Side-chain changes in a nanobody against the HicA toxin

The target is the HicA toxin of a Fibrobacter toxin-antitoxin system.

Target sequence: MQPYISNNKDIRDFVLNILKSKKWEIARHGKHVILRHIEEGANKIFSIPCTPSDSRAFSNFCRDYYRYVREFLIQSGKIQNSIA

Starting nanobody sequence: EVQLLESGGGEVQPGGSLRLSCAASGFTFILYILSWYRQAPGKQREWVSTIFPGGFTNYAESVKGRFTISRDNAKNTLYLQMSSLRAEDTAVYYCAAALPGVLENFEPPPSEMDYWGQGTLVTVKP

The predicted pose of the binder on its target:
């Protein structure tokens, strides 16, 4: 049984793909679903949008996710400052 | 069936401009990272640029400031606007797409791409 993620299909599919990495987990927190980074040294959660009609929700979620991942990889020394 | 179809290649003088397009079908376009690669005669296929879901972009150092990657999610089309073209930009240009699963490299190697186009030739005349 898959846990609830989002009413937005694109956000749901994106999060499911992230979970395949096993570097992130989801948890329920009341009415909210959170996405937590579980690698060593990580201290990040995202509130997963459950907004039914905001056309920009998917793009905003993706942007915030990749901005964070880039910063984490730079700070952990796994990549250099190469993303424009 | 997944298809990526490049267009816009051709011959151009040094300093000229071209816009490459890549029409995509058969997958949920907005979920994929989209990249351009190029292969000059006798050389290995090299990464040019990647655009991520949400619009985050990255470029190879050799093309920064001259090339611009973009995507139109409404038209399922990836673009590469090339300007200030040089002889060393002569190559077959390929578009490619992958689901962003485990993201450990913001300059993805060709082996991480799930789908490829057939390529479009760009020739910068001497």
């Amino acid at each position: 049984m898959q846990p609830y993620i989002s009413n937005n299909k694109d956000i749901r599919d994106f999060v499911l793909n992230i979970l395949k990495s096993k570097k992130w987990e989801i948890a329920r927190h009341g009415k909210h679903v959170i996405l937590r980074h579980i690698e060593e040294g990580a201290n990040k959660i995202f509130s997963i949008p459950c907004t039914p009609s905001d056309s920009r929700a998917f793009s905003n979620f993706c942007r915030d996710y990749y901005r964070y991942v880039r910063e984490f990889l730079i700070q952990s020394g796994k990549i250099q400052n190469s993303i424009a | 069936e997944v298809q990526l179809l490049e267009s816009g290649g051709g011959e151009v003088q040094p300093g000229g401009s071209l816009r490459l397009s890549c029409a995509a079908s058969g997958f949920t376009f907005i979920l994929y990272i989209l990249s351009w690669y190029r292969q000059a005669p006798g050389k290995q296929r090299e990464w040019v640029s990647t655009i991520f879901p949400g619009g985050f972009t990255n470029y190879a150092e050799s093309v920064k400031g001259r090339f611009t990657i973009s995507r139109d999610n409404a038209k399922n089309t990836l673009y590469l606007q090339m300007s200030s073209l040089r002889a060393e930009d002569t190559a077959v240009y390929y578009c490619a797409a992958a689901l962003p699963g485990v993201l450990e490299n913001f300059e993805p190697p060709p082996s991480e791409m799930d789908y490829w186009g057939q390529g479009t030739l760009v020739t910068v005349k001497p």

All structures and effects on binding described here were predicted by computation, and none was measured.

Step 1. Val102→Phe (numbering runs sequentially along each chain) changed a residue in the nanobody's CDR3 loop that rested against target Ser21. Applied to the starting design, the first baseline, it yielded a looser predicted binder. The variant could not be placed reliably on the target, so a poor fit of the larger ring was only a possible explanation.

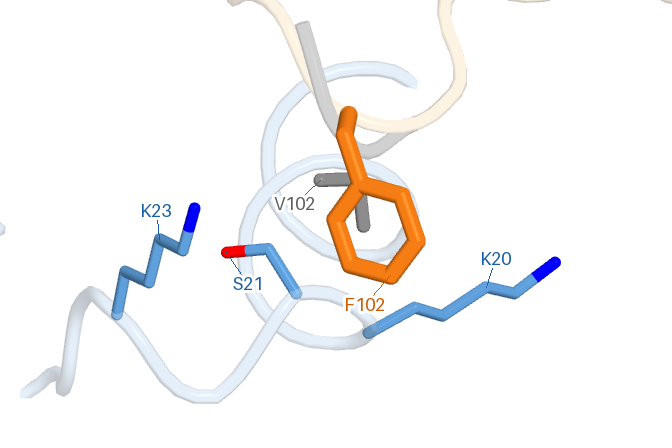
Val102→Phe near target Lys20, Ser21 and Lys23, with the old side chain in gray, the new one in orange and target residues in blue. These views use one predicted model apiece and draw its polar contacts as dashes; a bond that most other predictions lack is treated as absent in the text.

Step 2. Gly54→Leu added a side chain in CDR2, where the glycine grazed target Ser59, Cys62 and Arg63. What this did to predicted binding was weaken it. No dependable arrangement of the complex emerged, but a glycine so near a helix may leave little room for anything larger.

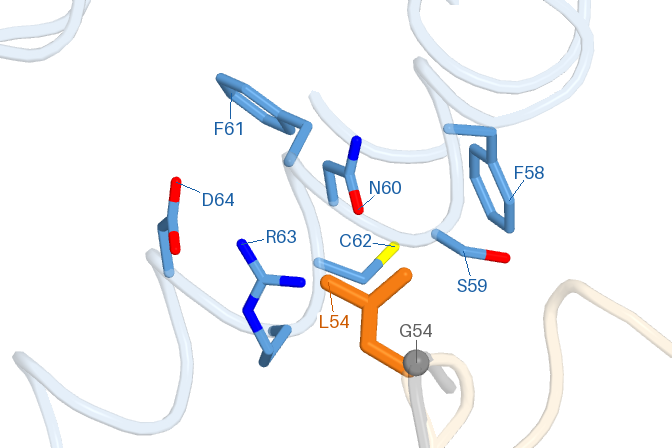
Gly54→Leu, laid onto the baseline's pose, beside target Ser59, Cys62 and Arg63.

Step 3. Thr57→Phe was assessed at a CDR2 position with no consistent target contact. The binder was predicted to underperform the baseline. Its position on the target became uncertain, and the contacts offered no explanation.

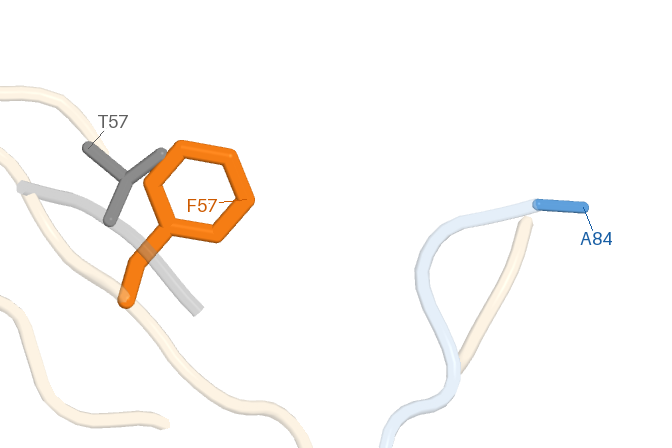
Thr57→Phe, shown with target Ala84.

Step 4. Leu31→Ile + Leu99→Lys altered two loops. In CDR1, Leu31 lay against target Asp10, Asp13, Phe14 and Phe58, while in CDR3, Leu99 brushed target Asn17. The pair yielded a much tighter predicted binder and became the baseline. Ile31 kept the contacts with Asp10, Asp13 and Phe58, Lys99 still only brushed Asn17, and binder Pro100 gained packing against that asparagine. Isoleucine may have fitted better, or lysine may have complemented the acidic target helix, but neither change could be credited alone.

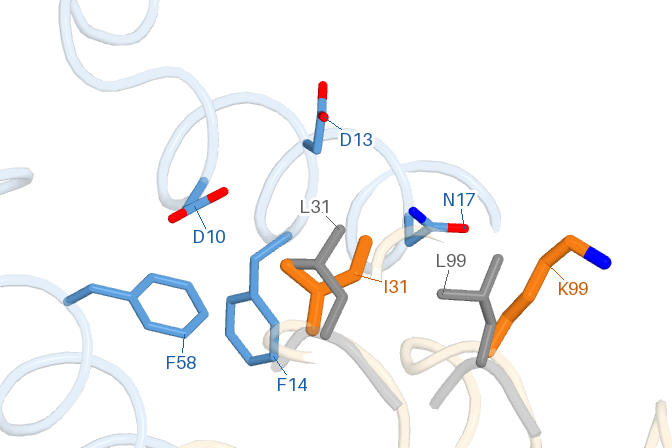
Leu31→Ile + Leu99→Lys with target Asp10, Asp13, Phe14, Asn17 and Phe58.

Step 5. Pro100→Ile replaced the CDR3 proline that sat against target Phe14 and Asn17. Its effect on modelled binding was to weaken it greatly. Isoleucine scarcely reached either residue, binder Ile30, Ile31 and Pro53 lost contacts, and binder Glu104 came near the like-charged target Glu39. Proline restricts the backbone, and this rigidity probably helped seat the neighbouring loops too.

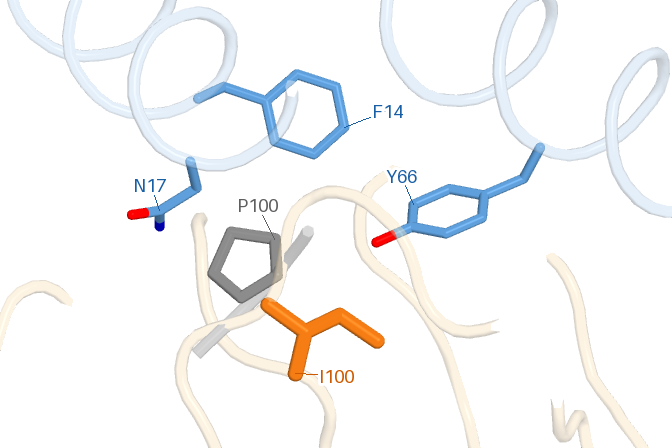
Pro100→Ile with target Phe14, Asn17 and Tyr66.

Step 6. Phe106→Leu was assessed in CDR3, where the ring lay across target Tyr66, Val69, Arg70 and Leu73. The binder fell far short of the baseline in the prediction. Leucine retained only Arg70 and Leu73, suggesting that a smaller hydrophobic side chain could not span this face of the helix.

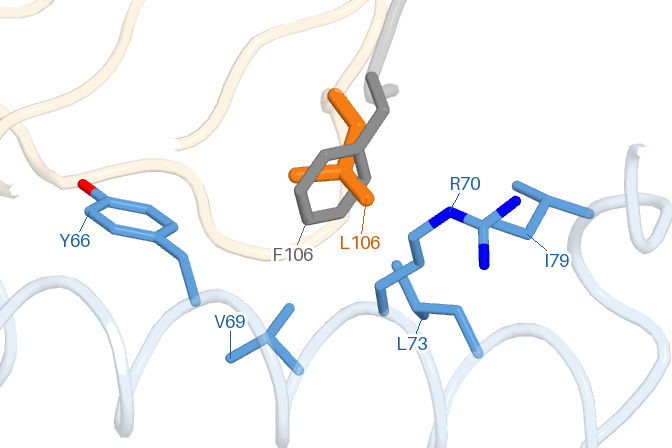
Phe106→Leu with target Tyr66, Val69, Arg70 and Leu73.

Step 7. Ile31→Trp enlarged the CDR1 residue touching target Asp10, Asp13 and Phe58. It yielded a much looser computed binder. Tryptophan only skimmed target Asp10, Asp13 and Asn17. Binder Pro100 traded its packing on Asn17 for a backbone hydrogen bond, and binder Ile30 and Pro53 lost contacts. The bulky indole probably kept the surfaces from closing together.

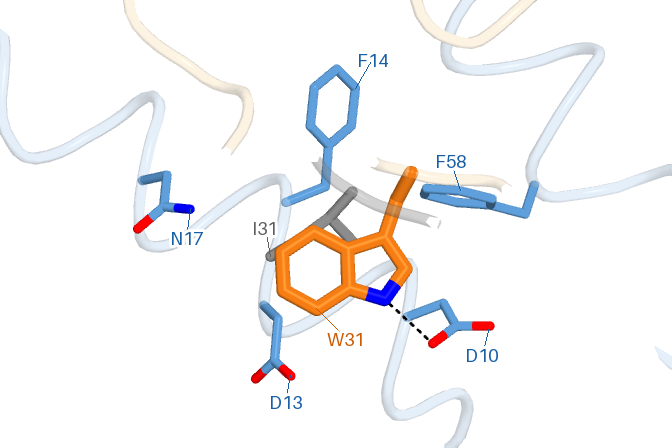
Ile31→Trp with target Asp10, Asp13, Asn17 and Phe58.

Step 8. Gly54→Tyr changed the CDR2 glycine, whose backbone in this baseline formed a hydrogen bond to target Arg63. What it did to predicted binding was weaken it severely. As with leucine here, no trustworthy placement was found, consistent with a need for either glycine's small size or its backbone freedom.

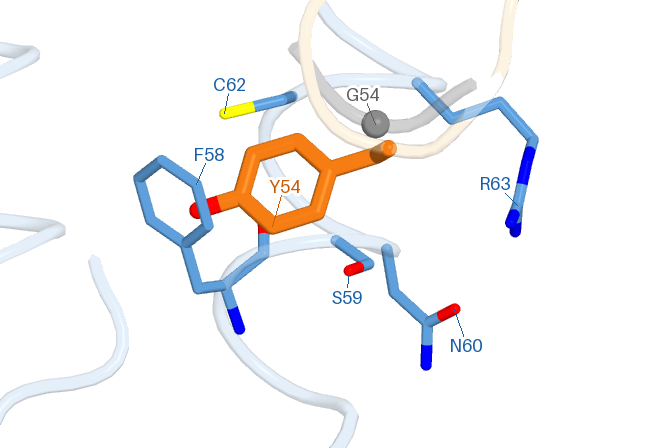
Gly54→Tyr, laid onto the baseline's pose, beside target Ser59, Cys62 and Arg63.

Step 9. Ile31→Leu + Gly101→Phe was assessed next. Ile31 touched target Asp10, Asp13 and Phe58, and Gly101 in CDR3 lightly met target Asn17, Ile18 and Tyr65. The binder was predicted to underperform the baseline by a wide margin. Leu31 exchanged target Asp13 for Ser55, the Phe101 backbone hydrogen-bonded to target Tyr66, and binder Ile30, Pro53 and Pro100 lost packing. The interface seemed to have shifted, though either change could have been responsible.

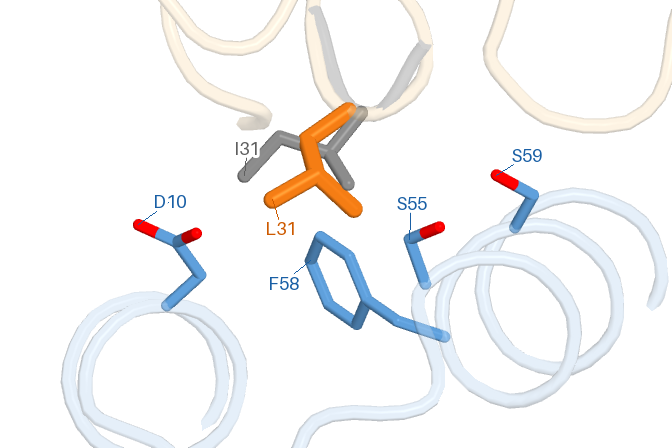
Ile31→Leu, with the old binder laid onto the new pose, near target Asp10, Ser55 and Phe58.

Step 10. Ile33→Trp changed a CDR1 residue in marginal contact with target Tyr66. It yielded a far looser modelled binder. Tryptophan made a hydrogen bond to Tyr66, but binder Ile31 lost its contact with target Asp13. Accommodating the large ring may have cost more than the new bond returned.

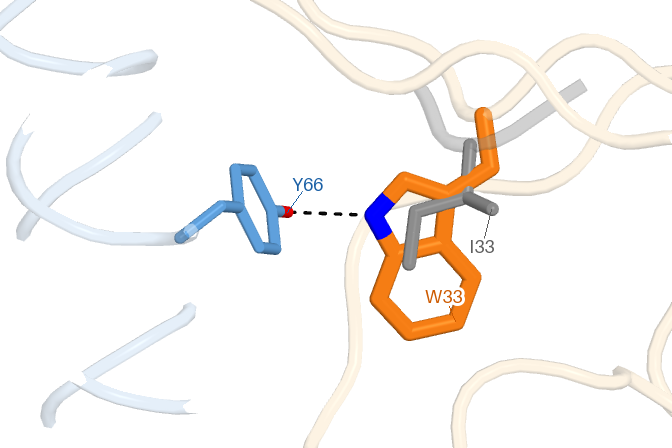
Ile33→Trp beside target Tyr66.

Step 11. Leu103→Met + Glu104→Tyr changed adjacent CDR3 residues. Leu103 grazed target Val69 and Leu73, and Glu104 formed a salt bridge with target Lys23. The pair left predicted binding about as it was and was not kept. Methionine found no lasting contact, while tyrosine lay against target Lys23, Val69 and Leu73 and hydrogen-bonded to Glu39. These gains plausibly offset the missing salt bridge.

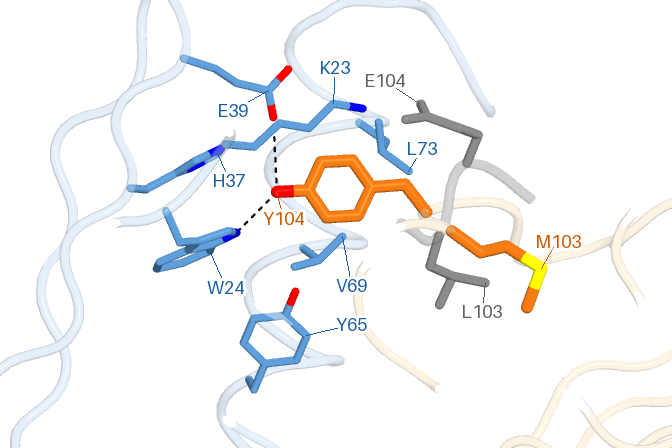
Leu103→Met + Glu104→Tyr with target Lys23, Glu39, Val69 and Leu73.

Step 12. Phe106→Gln was assessed, putting a polar amide in place of the ring that covered target Tyr66, Val69, Arg70 and Leu73. The binder's computed performance was far below the baseline's. It could not be positioned with confidence, but the result agreed with the leucine variant in suggesting that this patch needed a broad nonpolar partner.

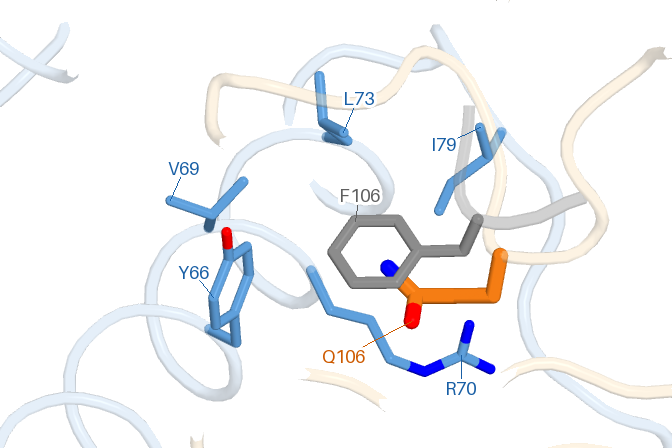
Phe106→Gln with target Tyr66, Val69, Arg70 and Leu73.

Step 13. Leu103→Pro replaced the CDR3 leucine that just reached target Val69 and Leu73. It yielded a tighter predicted binder and was carried forward. Proline settled against target Tyr66 and Val69. Nearby, binder Gly101 gained a backbone hydrogen bond to target Tyr65, and binder Val102 gained contacts with target Ile18 and Trp24. The proline probably held the loop in a shape that helped its neighbours engage.

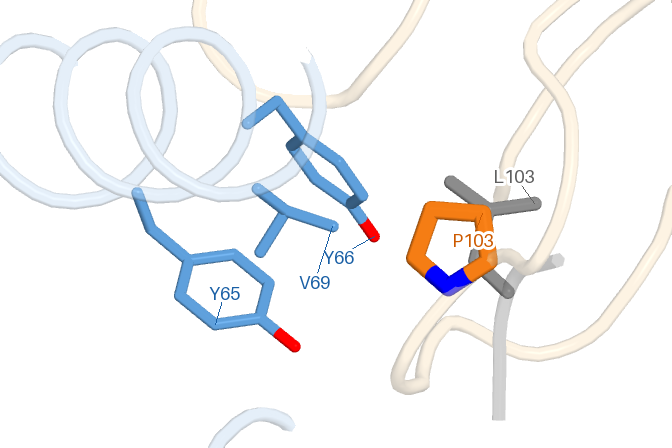
Leu103→Pro with target Tyr65, Tyr66 and Val69.

Step 14. Pro100→Trp exchanged the proline resting on target Phe14 and Asn17 for a large aromatic residue. What this did to expected binding was weaken it sharply. The new residue made a backbone hydrogen bond to target Tyr66, but binder Ile31 parted from target Asp13 and Phe14, and binder Val102 from target Lys23. As with isoleucine, the losses spread, again suggesting a structural role for the compact proline.

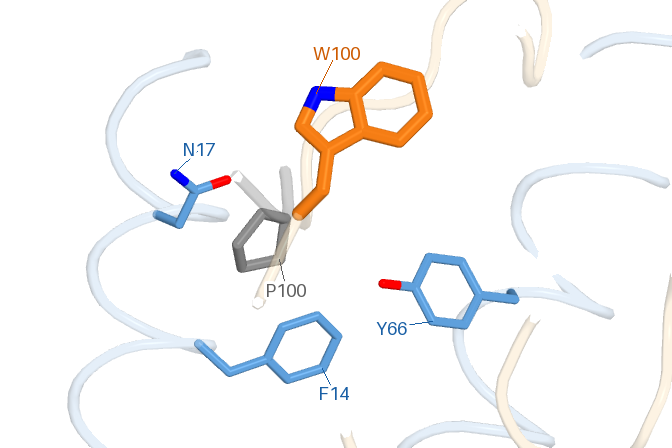
Pro100→Trp with target Phe14, Asn17 and Tyr66.

Step 15. Pro53→Met was assessed in CDR2, where proline nestled among target Phe14, Cys62 and Tyr66. The binder was predicted to underperform the baseline greatly. Methionine touched the same residues, yet binder Ile30, Ile31 and Val102 lost contact with target Asp10, Phe14 and Ile18, respectively. A longer, more flexible residue may have preserved the local contacts while unsettling the overall fit.

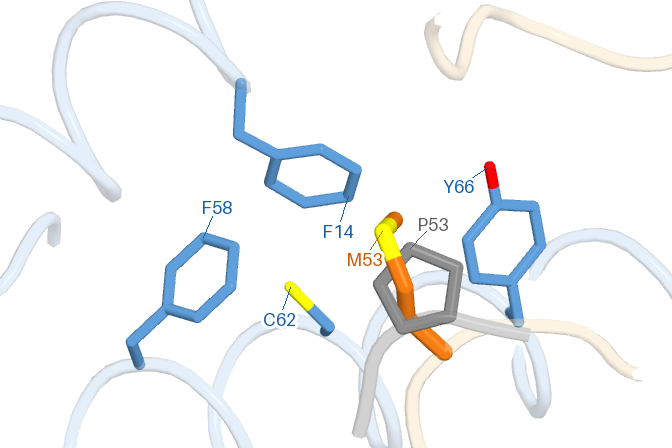
Pro53→Met with target Phe14, Phe58, Cys62 and Tyr66.

Step 16. Glu104→Trp + Phe106→Asp replaced both the salt-bridge partner of target Lys23 and the ring over target Tyr66, Val69, Arg70 and Leu73. The pair yielded a looser predicted binder. Tryptophan made no stable contact, while aspartate formed a salt bridge with target Arg70 and touched Ile79. Binder Gly101 lost its hydrogen bond and Val102 some packing. The new charge pair apparently did not cover these losses, although the two changes could not be judged separately.

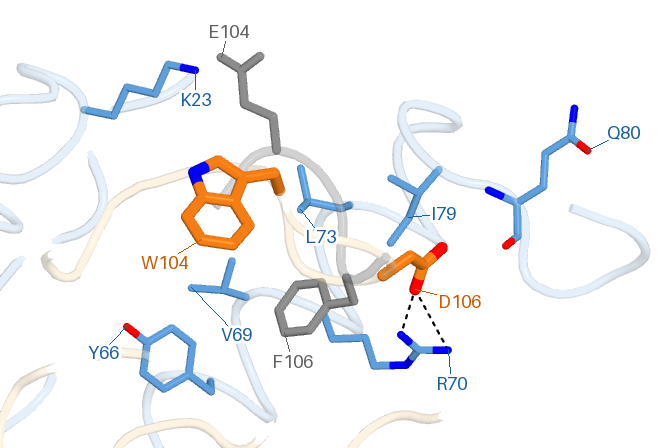
Glu104→Trp + Phe106→Asp with target Lys23, Tyr66, Arg70 and Ile79.

Step 17. Pro53→Ile put a branched side chain where proline met target Phe14, Cys62 and Tyr66. The effect on computed binding was to weaken it. Isoleucine reached target Phe58 in place of Tyr66, and binder Ile31 lost target Asp13 and Phe14. Like methionine, it disturbed CDR1 contacts, so proline's shape probably mattered beyond its hydrophobicity.

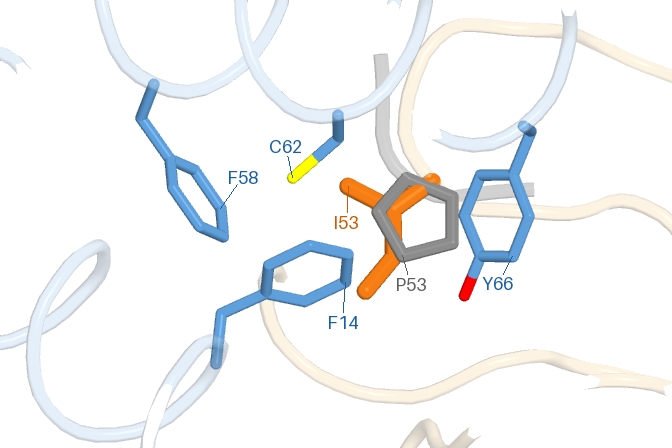
Pro53→Ile with target Phe14, Phe58, Cys62 and Tyr66.

Step 18. Gly54→His was assessed where the glycine lightly touched target Ser59, Cys62 and Arg63. The binder trailed far behind the baseline in the prediction. Histidine pressed against those residues and hydrogen-bonded to the Ser59 backbone, but binder Pro53 lost target Phe14 and Cys62, and binder Phe56 lost target Arg70. The added side chain likely wedged CDR2 away from the target.

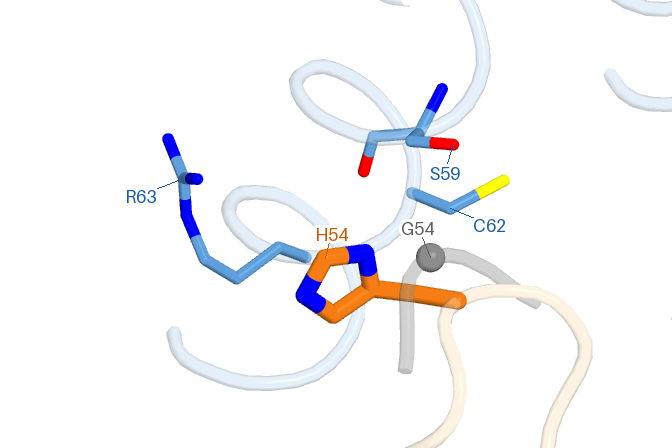
Gly54→His with target Ser59, Cys62 and Arg63.

Step 19. Phe56→Val shortened a CDR2 side chain that leaned on target Arg70. It yielded a tighter predicted binder and became the baseline. Valine lay against target Arg63 and Tyr66 instead, perhaps because a compact branched group could sit closer to the helix than the ring could.

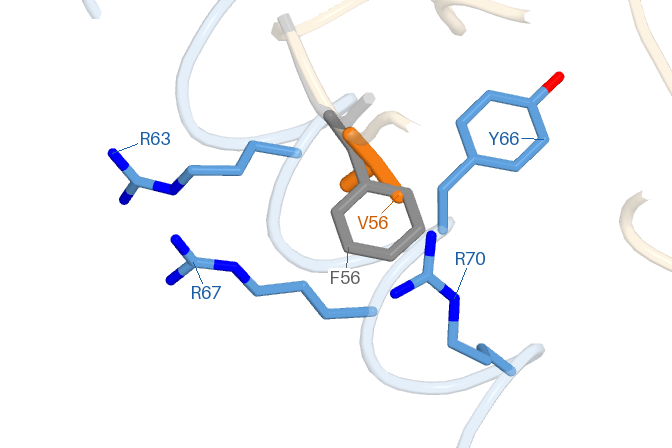
Phe56→Val with target Arg63, Tyr66, Arg67 and Arg70.

The best design overall carried Leu31→Ile + Phe56→Val + Leu99→Lys + Leu103→Pro. It was predicted to bind far better than the starting nanobody, and its interface was modelled with confidence.

Final sequence: EVQLLESGGGEVQPGGSLRLSCAASGFTFIIYILSWYRQAPGKQREWVSTIFPGGVTNYAESVKGRFTISRDNAKNTLYLQMSSLRAEDTAVYYCAAAKPGVPENFEPPPSEMDYWGQGTLVTVKP

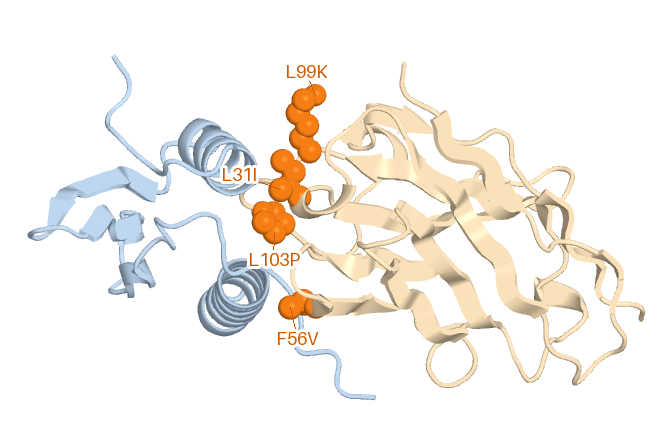
The whole final complex, with the target in pale blue, the binder in pale orange and the side chains that differ from the start as orange spheres.

Against this target, the predictions favored compact, mostly nonpolar residues on well-defined loops. In CDR1, Ile30 and Ile31 covered the area around target Asp10 and Phe58, although the gain with Ile31 came only together with Lys99. In CDR2, the preferred residues were Pro53 against target Phe14, Cys62 and Tyr66, glycine at 54, and valine over phenylalanine at 56. Binder Phe52 also met Tyr66, and the backbone of binder Thr57 hydrogen-bonded to target Arg70.

In CDR3, the predictions favored prolines at 100 and 103, flanking a Gly101 backbone bond to target Tyr65 and a Val102 lodged against target Ile18, Ser21, Lys23 and Trp24. Phenylalanine at 106 best covered target Tyr66, Val69, Arg70 and Leu73. Binder Glu104 paired with target Lys23, though tyrosine there did about as well when accompanied by Met103.

The predictions argued against replacing Pro53, Gly54, Pro100 or Phe106 in the binder, and against large aromatic residues at its positions 31, 33, 57 and 102. A new hydrogen bond or salt bridge did not improve predicted binding when packing elsewhere in the interface was lost with it.